The target is a bacterial YEATS domain-containing protein, or possibly one domain of it.

Target sequence: MPTKDSRYKIDQGYEYQGDDWWEWWIWIEADKEDLDIVDHVIYTLHPTFYEPVQTVKDREEKFKLLTEGWGTFTIHAKIVLQDSTEIPLKHKLHLAYPDGSENTE

Starting minibinder sequence: RSARELKLSAAKRLRRRLAAREVRSMIIGPMVHKLAREARAAGYDPRIVDEYERRFFRLIDRRDWDGLQRALEEFLRVLQ

Predicted structure:
């Protein structure tokens, strides 16, 4: 395996709501046994979110965070394993309009 | 004046969420930011927009959704 921690990645979904507004969600994609050793995930969103640092503990939904917004930015995550090991991740949020054009804001 | 007349899409969405009490501070915050951004882009007085944006976030901090609803309607009346 590469020396970068390739066990974990952030994946996303979204749904356009009209008027430059999206419902969107992120989760941790990994094999079952790798998810089973995660204690929690700390997501850091853009500072314009009211509470941008979000701690998610829901293993059954793969540590999913569901929210809404309009802008795109780099999401930071810290995966905290049960042995207290911390693994940093980044994900550039992708939001698209129904016509397939990408929001670059 | 309605949000549709002022072309402030975030105001319409925020009004709907507040009326239905579908409020999470995490989501309402970005809506307020979008509203302020839309108002500045539309050319409204930035001092008025800044004043109301600060007031909106104080109300969100206190979870005062009735106050936020009233402040939103006042903001829309003050804009031209």
């Amino acid at each position: 395996m590469p020396t970068k921690d390739s066990r974990y990645k952030i994946d996303q979904g979204y749904e356009y709501q009209g008027d430059d507004w999206w419902e969107w969600w992120i989760w941790i994609e990994a094999d079952k046994e790798d998810l089973d050793i995660v204690d929690h995930v700390i997501y850091t969103l853009h500072p314009t979110f009211y509470e941008p640092v979000q701690t998610v503990k829901d293993r059954e939904e793969k540590f999913k965070l569901l929210t809404e917004g309009w802008g795109t930015f780099t999401i930071h995550a810290k995966i905290v394993l049960q042995d207290s090991t911390e693994i940093p991740l980044k994900h550039k949020l992708h939001l698209a309009y129904p016509d397939g054009s990408e929001n670059t804001e | 004046r309605s949000a549709r007349e002022l072309k402030l899409s975030a105001a319409k969405r925020l009004r709907r969420r507040l009326a239905a009490r579908e409020v999470r501070s995490m989501i309402i915050g970005p809506m307020v930011h979008k509203l302020a951004r839309e108002a500045r882009a539309a050319g409204y007085d930035p001092r008025i927009v800044d004043e109301y944006e600060r007031r909106f976030f104080r109300l969100i901090d206190r979870r005062d959704w009735d106050g936020l609803q009233r402040a939103l309607e006042e903001f829309l009346r003050v804009l031209q």

All structures and outcomes here come from computed predictions, not from measurements.

Incorporating R24K+I27L is predicted to reduce affinity relative to the starting design. Binder Arg24, in the loop before helix 3, hydrogen-bonds to the backbone of target Leu66, whereas lysine finds no lasting partner. In helix 3, Leu27 keeps isoleucine's contact with target Glu68 and adds Thr67. Target Tyr50 also trades binder Phe57 for Arg63. The missing backbone bond is a plausible cost, though the two changes are not separated. The starting design remains the template, the best design so far, on which each variant is built.

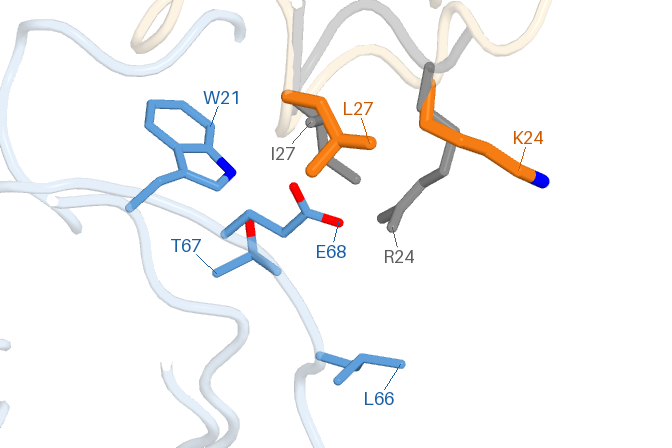
R24K+I27L near target Trp21, Leu66, Thr67 and Glu68, with old side chains in gray, new ones in orange and target residues in blue. The close-ups each come from a single predicted structure, whose polar contacts are dashed; the text follows the consensus of the predictions, so the two can differ.

The predicted affinity class for D61Y is compromised. From helix 4, binder Asp61 lies against target Tyr50 and hydrogen-bonds to it. Tyrosine here makes no sustained contact with the target, perhaps because its ring cannot fit where the short carboxylate sits. Binder Phe57 also leaves Tyr50, and new contacts from binder Arg63 to Tyr50 and Pro30 to target Thr48 evidently do not compensate.

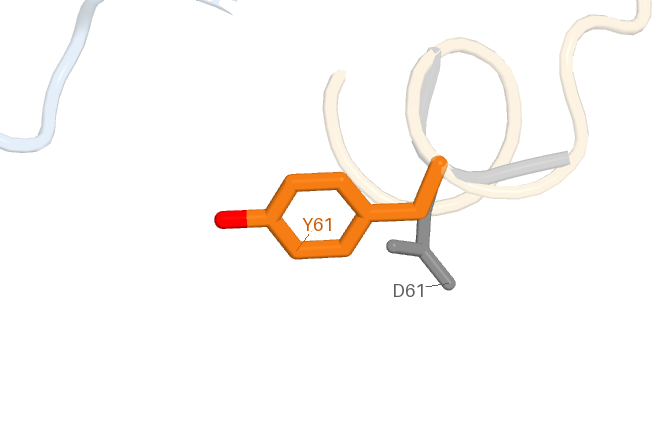
D61Y, with the old binder laid onto the new pose.

The computed binding call for H33Q is a loss. Binder His33, in helix 3, hydrogen-bonds to the backbone of target Thr48 and rests against both Thr48 and Trp70. Glutamine only touches Thr48, suggesting that its flexible amide is poorly placed to link the two. Farther away, target Tyr50 gains a backbone bond with binder Met26 and contact with Arg63, but loses Phe57 and its hydrogen bond with Asp61.

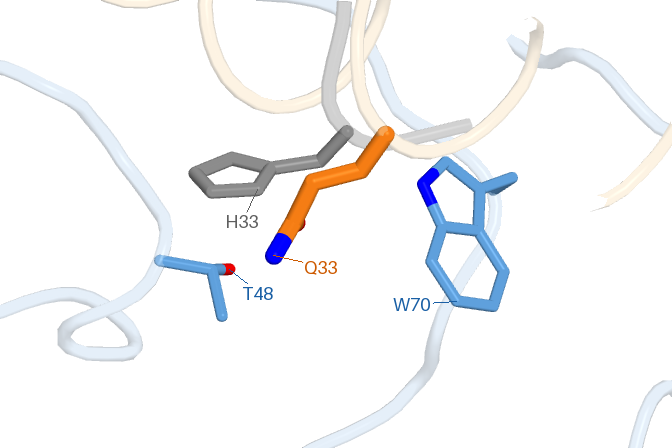
H33Q beside target Thr48 and Trp70.

With S25P, the binder likely ranks above the template in predicted affinity. Position 25 begins binder helix 3, and serine and proline both sit against target Tyr50, so the contacts alone do not explain the gain. Proline is often favorable at the start of a helix, where it may steady the backbone while offering a nonpolar ring to the tyrosine. S25P joins the template.

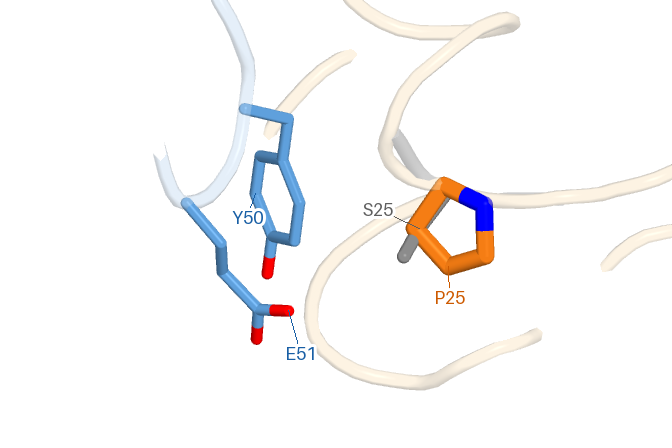
S25P beside target Tyr50 and Glu51.

G29T seems to diminish modelled affinity. Binder Gly29, in helix 3, only grazes target Tyr50, and threonine makes fuller contact, as does binder Arg63. However, the hydrogen bonds from binder His33 to the target Thr48 backbone and from binder Asp61 to Tyr50 disappear, along with Phe57's contact. A beta-branched side chain may be too bulky here, nudging its neighbors out of position.

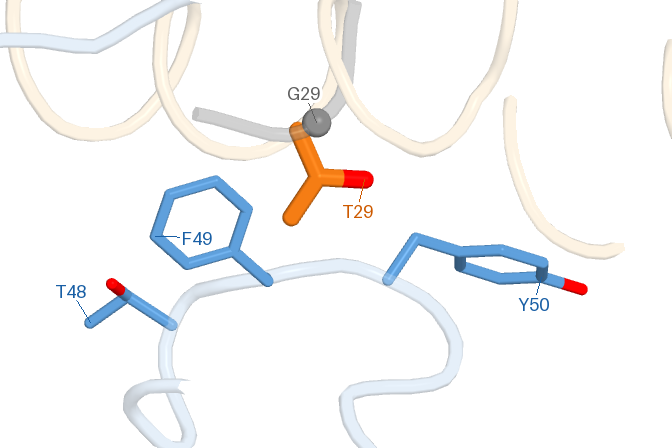
G29T with target Thr48, Phe49 and Tyr50.

Incorporating D61L is expected to reduce affinity. Leucine still touches target Tyr50 from helix 4, but its side chain cannot form aspartate's hydrogen bond. Binder His33 also loses its bond to the target Thr48 backbone. Together with D61Y, this suggests that the position needs a small polar acceptor more than extra hydrophobic surface.

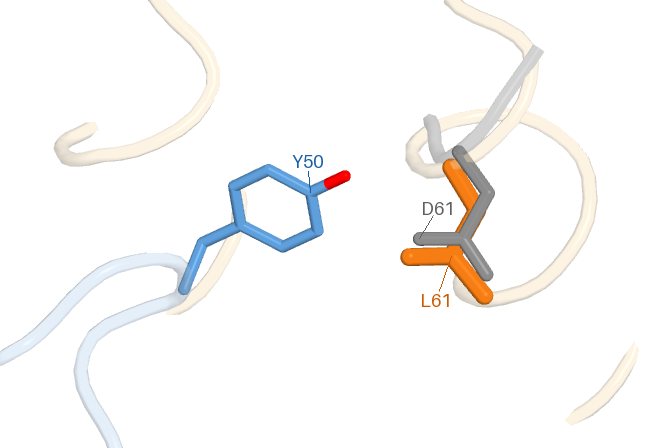
D61L next to target Tyr50.

For R17V+R63K, the modelled affinity class is compromised. Binder Arg17 in helix 2 forms a salt bridge with target Glu68, which the short, uncharged valine gives up. In the template, loop residue Arg63 hydrogen-bonds to target Tyr50 and pairs with Glu51, while lysine merely leans on Tyr50. Binder Arg24 picks up a salt bridge to Glu68, but Met26, His33 and Phe57 each lose an interaction. Either change could account for the drop.

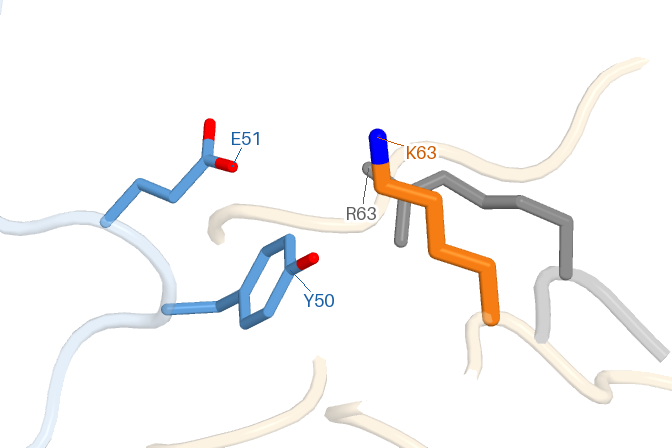
R63K with target Tyr50 and Glu51.

The predicted binding call for S9A is essentially no change. Serine and alanine at this helix 2 position both touch target Asp19, so the hydroxyl appears to contribute little. The template keeps Ser9.

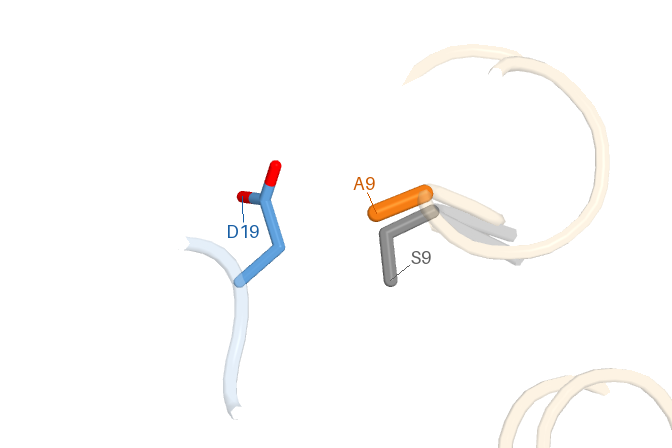
S9A next to target Asp19.

With I27L+F57H, the binder is predicted to rank far below the template. Binder Leu27 again touches target Thr67 as well as Glu68. In helix 4, Phe57 lies against target Tyr50, but the smaller, more polar histidine does not hold that contact. Binder Asp61 also stops packing against Tyr50, Met26 leaves target Leu65, and His33 loses its bond to the target Thr48 backbone. Disturbed packing around Tyr50 may explain the large drop, but neither change is tested alone.

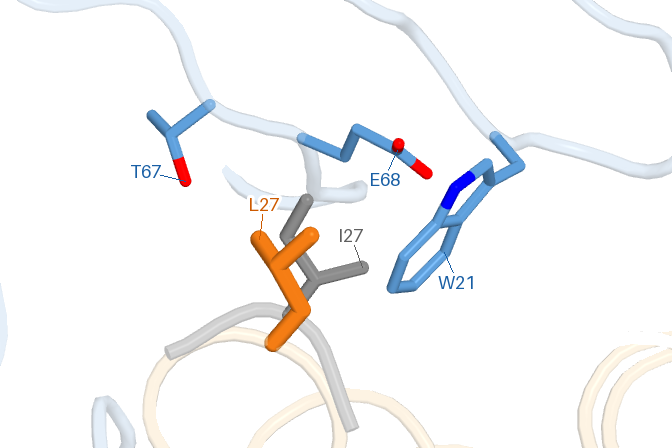
I27L among target Trp21, Thr67 and Glu68.

R24Y appears to diminish predicted affinity. The hydrogen bond from binder Arg24 to the backbone of target Leu66 goes, and tyrosine makes no stable contact in its place. No other contact changes, which strengthens the inference from the earlier lysine variant: arginine's long reach and guanidinium group seem well suited to the backbone of this target strand.

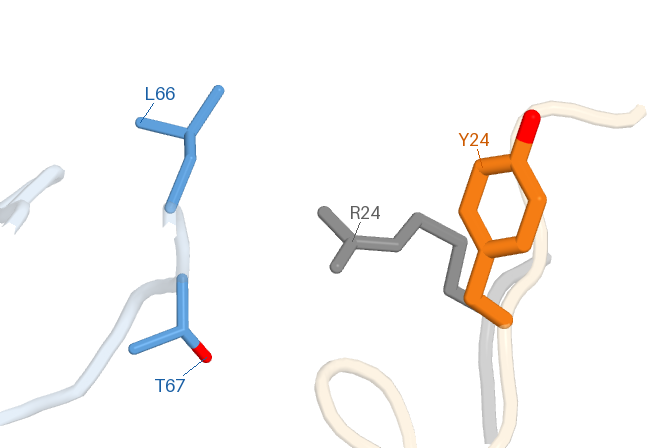
R24Y beside target Leu66 and Thr67.

Incorporating P30Q is predicted to boost affinity. In the template, Pro30 of helix 3 rests on target Phe49. Glutamine keeps that contact and also reaches target Trp21, although binder Met26 slips off target Leu65. The longer side chain probably fills the space between these aromatic residues better, and removing a proline from within the helix may also relieve strain. P30Q is carried forward alongside S25P.

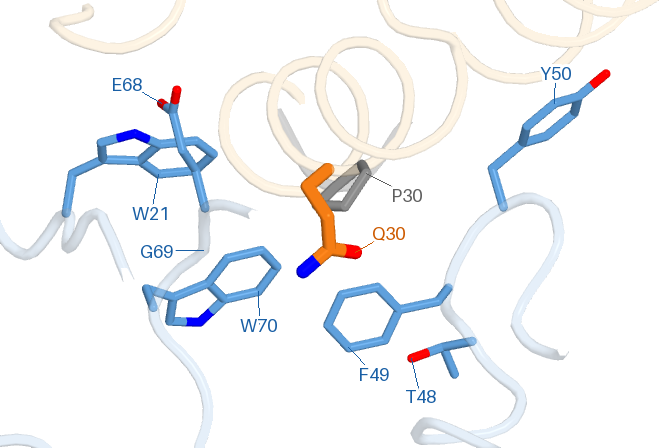
P30Q surrounded by target residues including Trp21, Thr48, Phe49 and Trp70.

The computed affinity class for K34W is compromised. Lysine and tryptophan at this helix 3 position both contact target Asp20, Trp21 and Trp70, and the only loss is between binder Met26 and target Thr67. The local contacts therefore explain little. A flexible, positive side chain may suit the acidic Asp19 and Asp20 of the target loop better than a rigid indole.

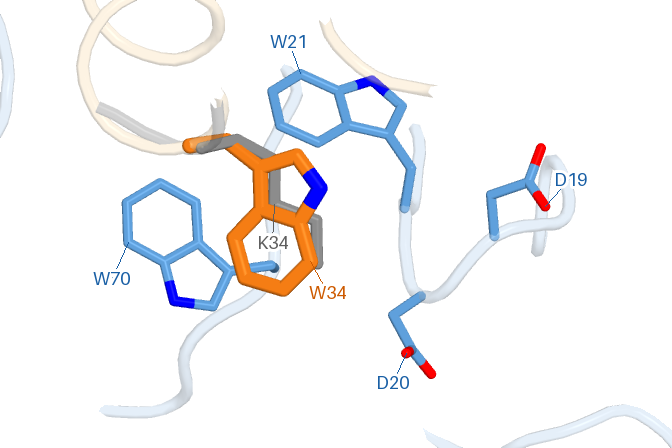
K34W with target Asp19, Asp20, Trp21 and Trp70.

For R13Q+I60V, the modelled binding call is a loss. In helix 2, binder Gln13 touches target Trp21 as arginine does, and in helix 4, Val60 touches target Tyr50 as isoleucine does. Only the contact between binder Ile27 and target Thr67 disappears, leaving the cause unclear. Less positive charge near target Asp19 and less nonpolar surface against Tyr50 are both possible.

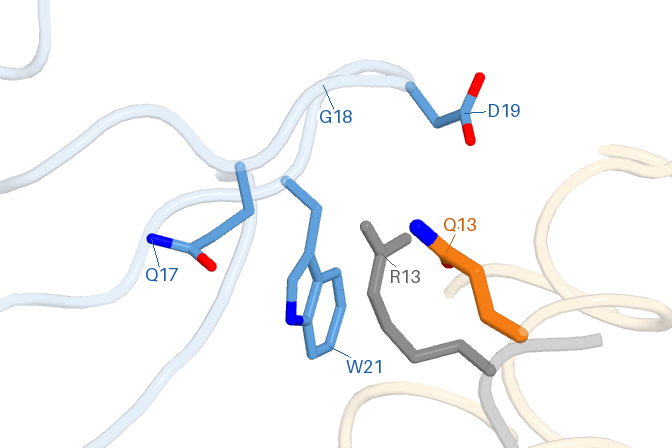
R13Q near target Gln17, Gly18, Asp19 and Trp21.

With R17M, the binder likely falls below the template in computed affinity. Methionine is long but neutral, so it only brushes target Trp21 and Glu68 where binder Arg17 forms a salt bridge to Glu68. As valine also loses this pairing, charge seems to matter here beyond side-chain length.

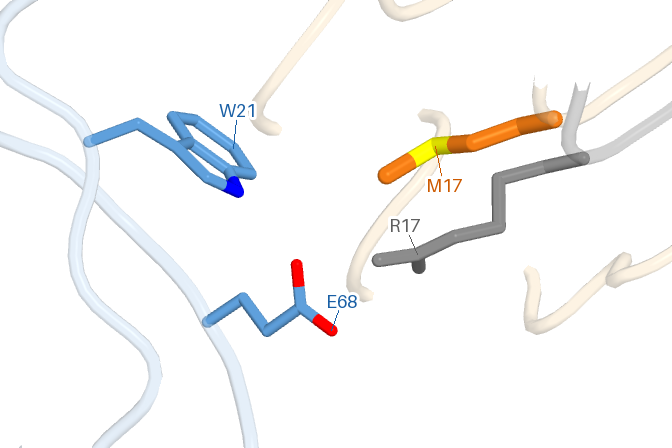
R17M beside target Trp21 and Glu68.

G29S+H33D seems to enhance predicted affinity. In helix 3, binder Ser29 goes beyond glycine's glancing contact, lying against target Tyr50 and hydrogen-bonding to its backbone. Asp33 gives up histidine's bond to the target Thr48 backbone, but touches Thr48 and hydrogen-bonds to target Trp70, whose indole NH suits a carboxylate. Binder Gln30 now bonds to both the backbone and side chain of Thr48, while Arg63 settles against Tyr50 and loses its salt bridge with target Glu51.

Serine may fit where the branched threonine does not, and Gln30 may take over histidine's backbone bond, an option absent from the H33Q variant. The gain cannot be assigned to either change alone, and both enter the template.

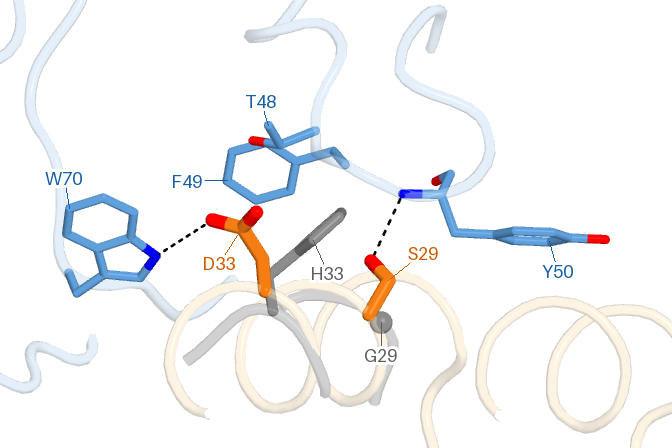
G29S+H33D with target Thr48, Phe49, Tyr50 and Trp70.

Incorporating L6K is not expected to alter affinity appreciably. Neither leucine nor lysine at this helix 1 position keeps in contact with the target, which probably explains why such different side chains are tolerated. The template retains Leu6.

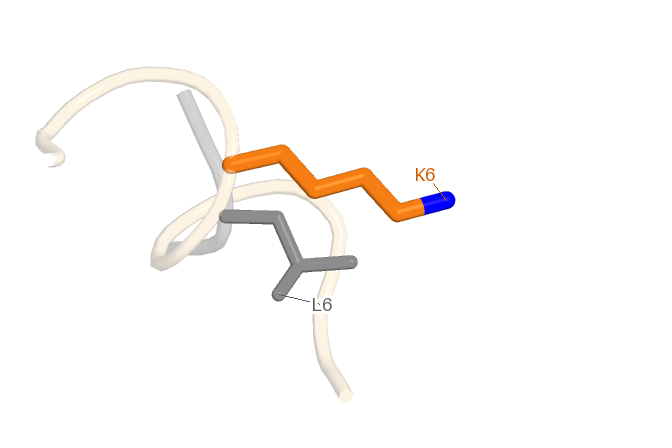
L6K on the binder, with no target residue close enough to be drawn.

The predicted affinity class for M31H+I60V is compromised. Binder His31 in helix 3 keeps methionine's contact with target Trp21, and Val60 stays on target Tyr50. Contacts even appear elsewhere, including a salt bridge from binder Arg13 to target Asp19, so the contact pattern does not explain the decline. A more polar residue at 31 or a smaller one at 60 may fit these rings less snugly. I60V occurs in two unfavorable pairs but is never isolated.

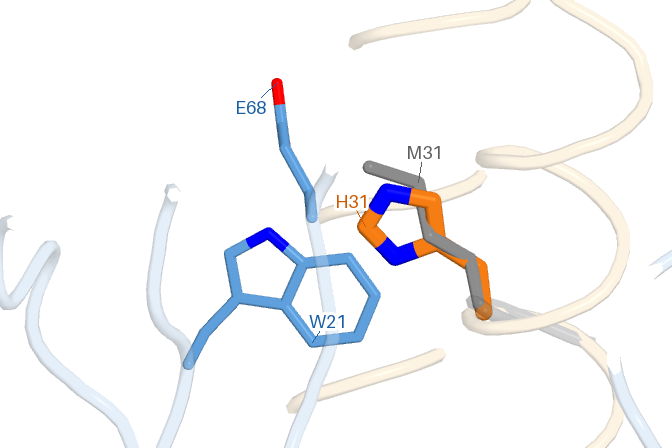
M31H beside target Trp21 and Glu68.

The best design overall carries S25P+G29S+P30Q+H33D. It ranks far above the starting design in predicted binding, and its interface is modelled with confidence.

Final sequence: RSARELKLSAAKRLRRRLAAREVRPMIISQMVDKLAREARAAGYDPRIVDEYERRFFRLIDRRDWDGLQRALEEFLRVLQ

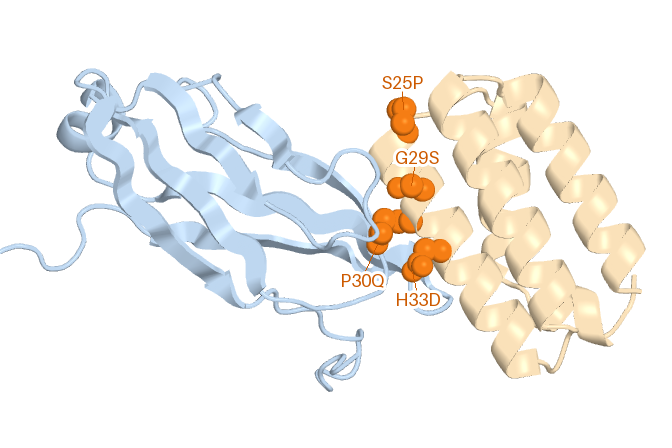
The whole final complex, with the target in pale blue, the binder in pale orange and the side chains changed by S25P+G29S+P30Q+H33D as orange spheres.

The predictions favor a binder whose helix 3 lies along the target's Thr48 to Tyr50 loop and against Trp21 and Trp70. That helix does best with proline at 25 against Tyr50, and glutamine at 30 spanning Trp21 and Phe49 while bonding to Thr48. With these in place, a small hydroxyl side chain at 29 and a short carboxylate at 33 are favored as a pair. Binder Met26, Ile27, Met31 and Ile60 supply nonpolar packing, although their individual contributions are not isolated.

Around this center, the predictions favor binder Arg17 for the salt bridge to target Glu68, Arg24 for the target Leu66 backbone, Asp61 for the hydrogen bond to target Tyr50, and lysine over tryptophan at 34. Binder positions 6 and 9 tolerate the changes tried. The predictions disfavor trading the polar anchors for hydrophobic or aromatic bulk, as well as threonine at 29 and, at least alongside Pro30, glutamine at 33. Changes at binder positions 13, 27, 31, 57, 60 and 63 are tested only in pairs and call for caution, above all I27L+F57H.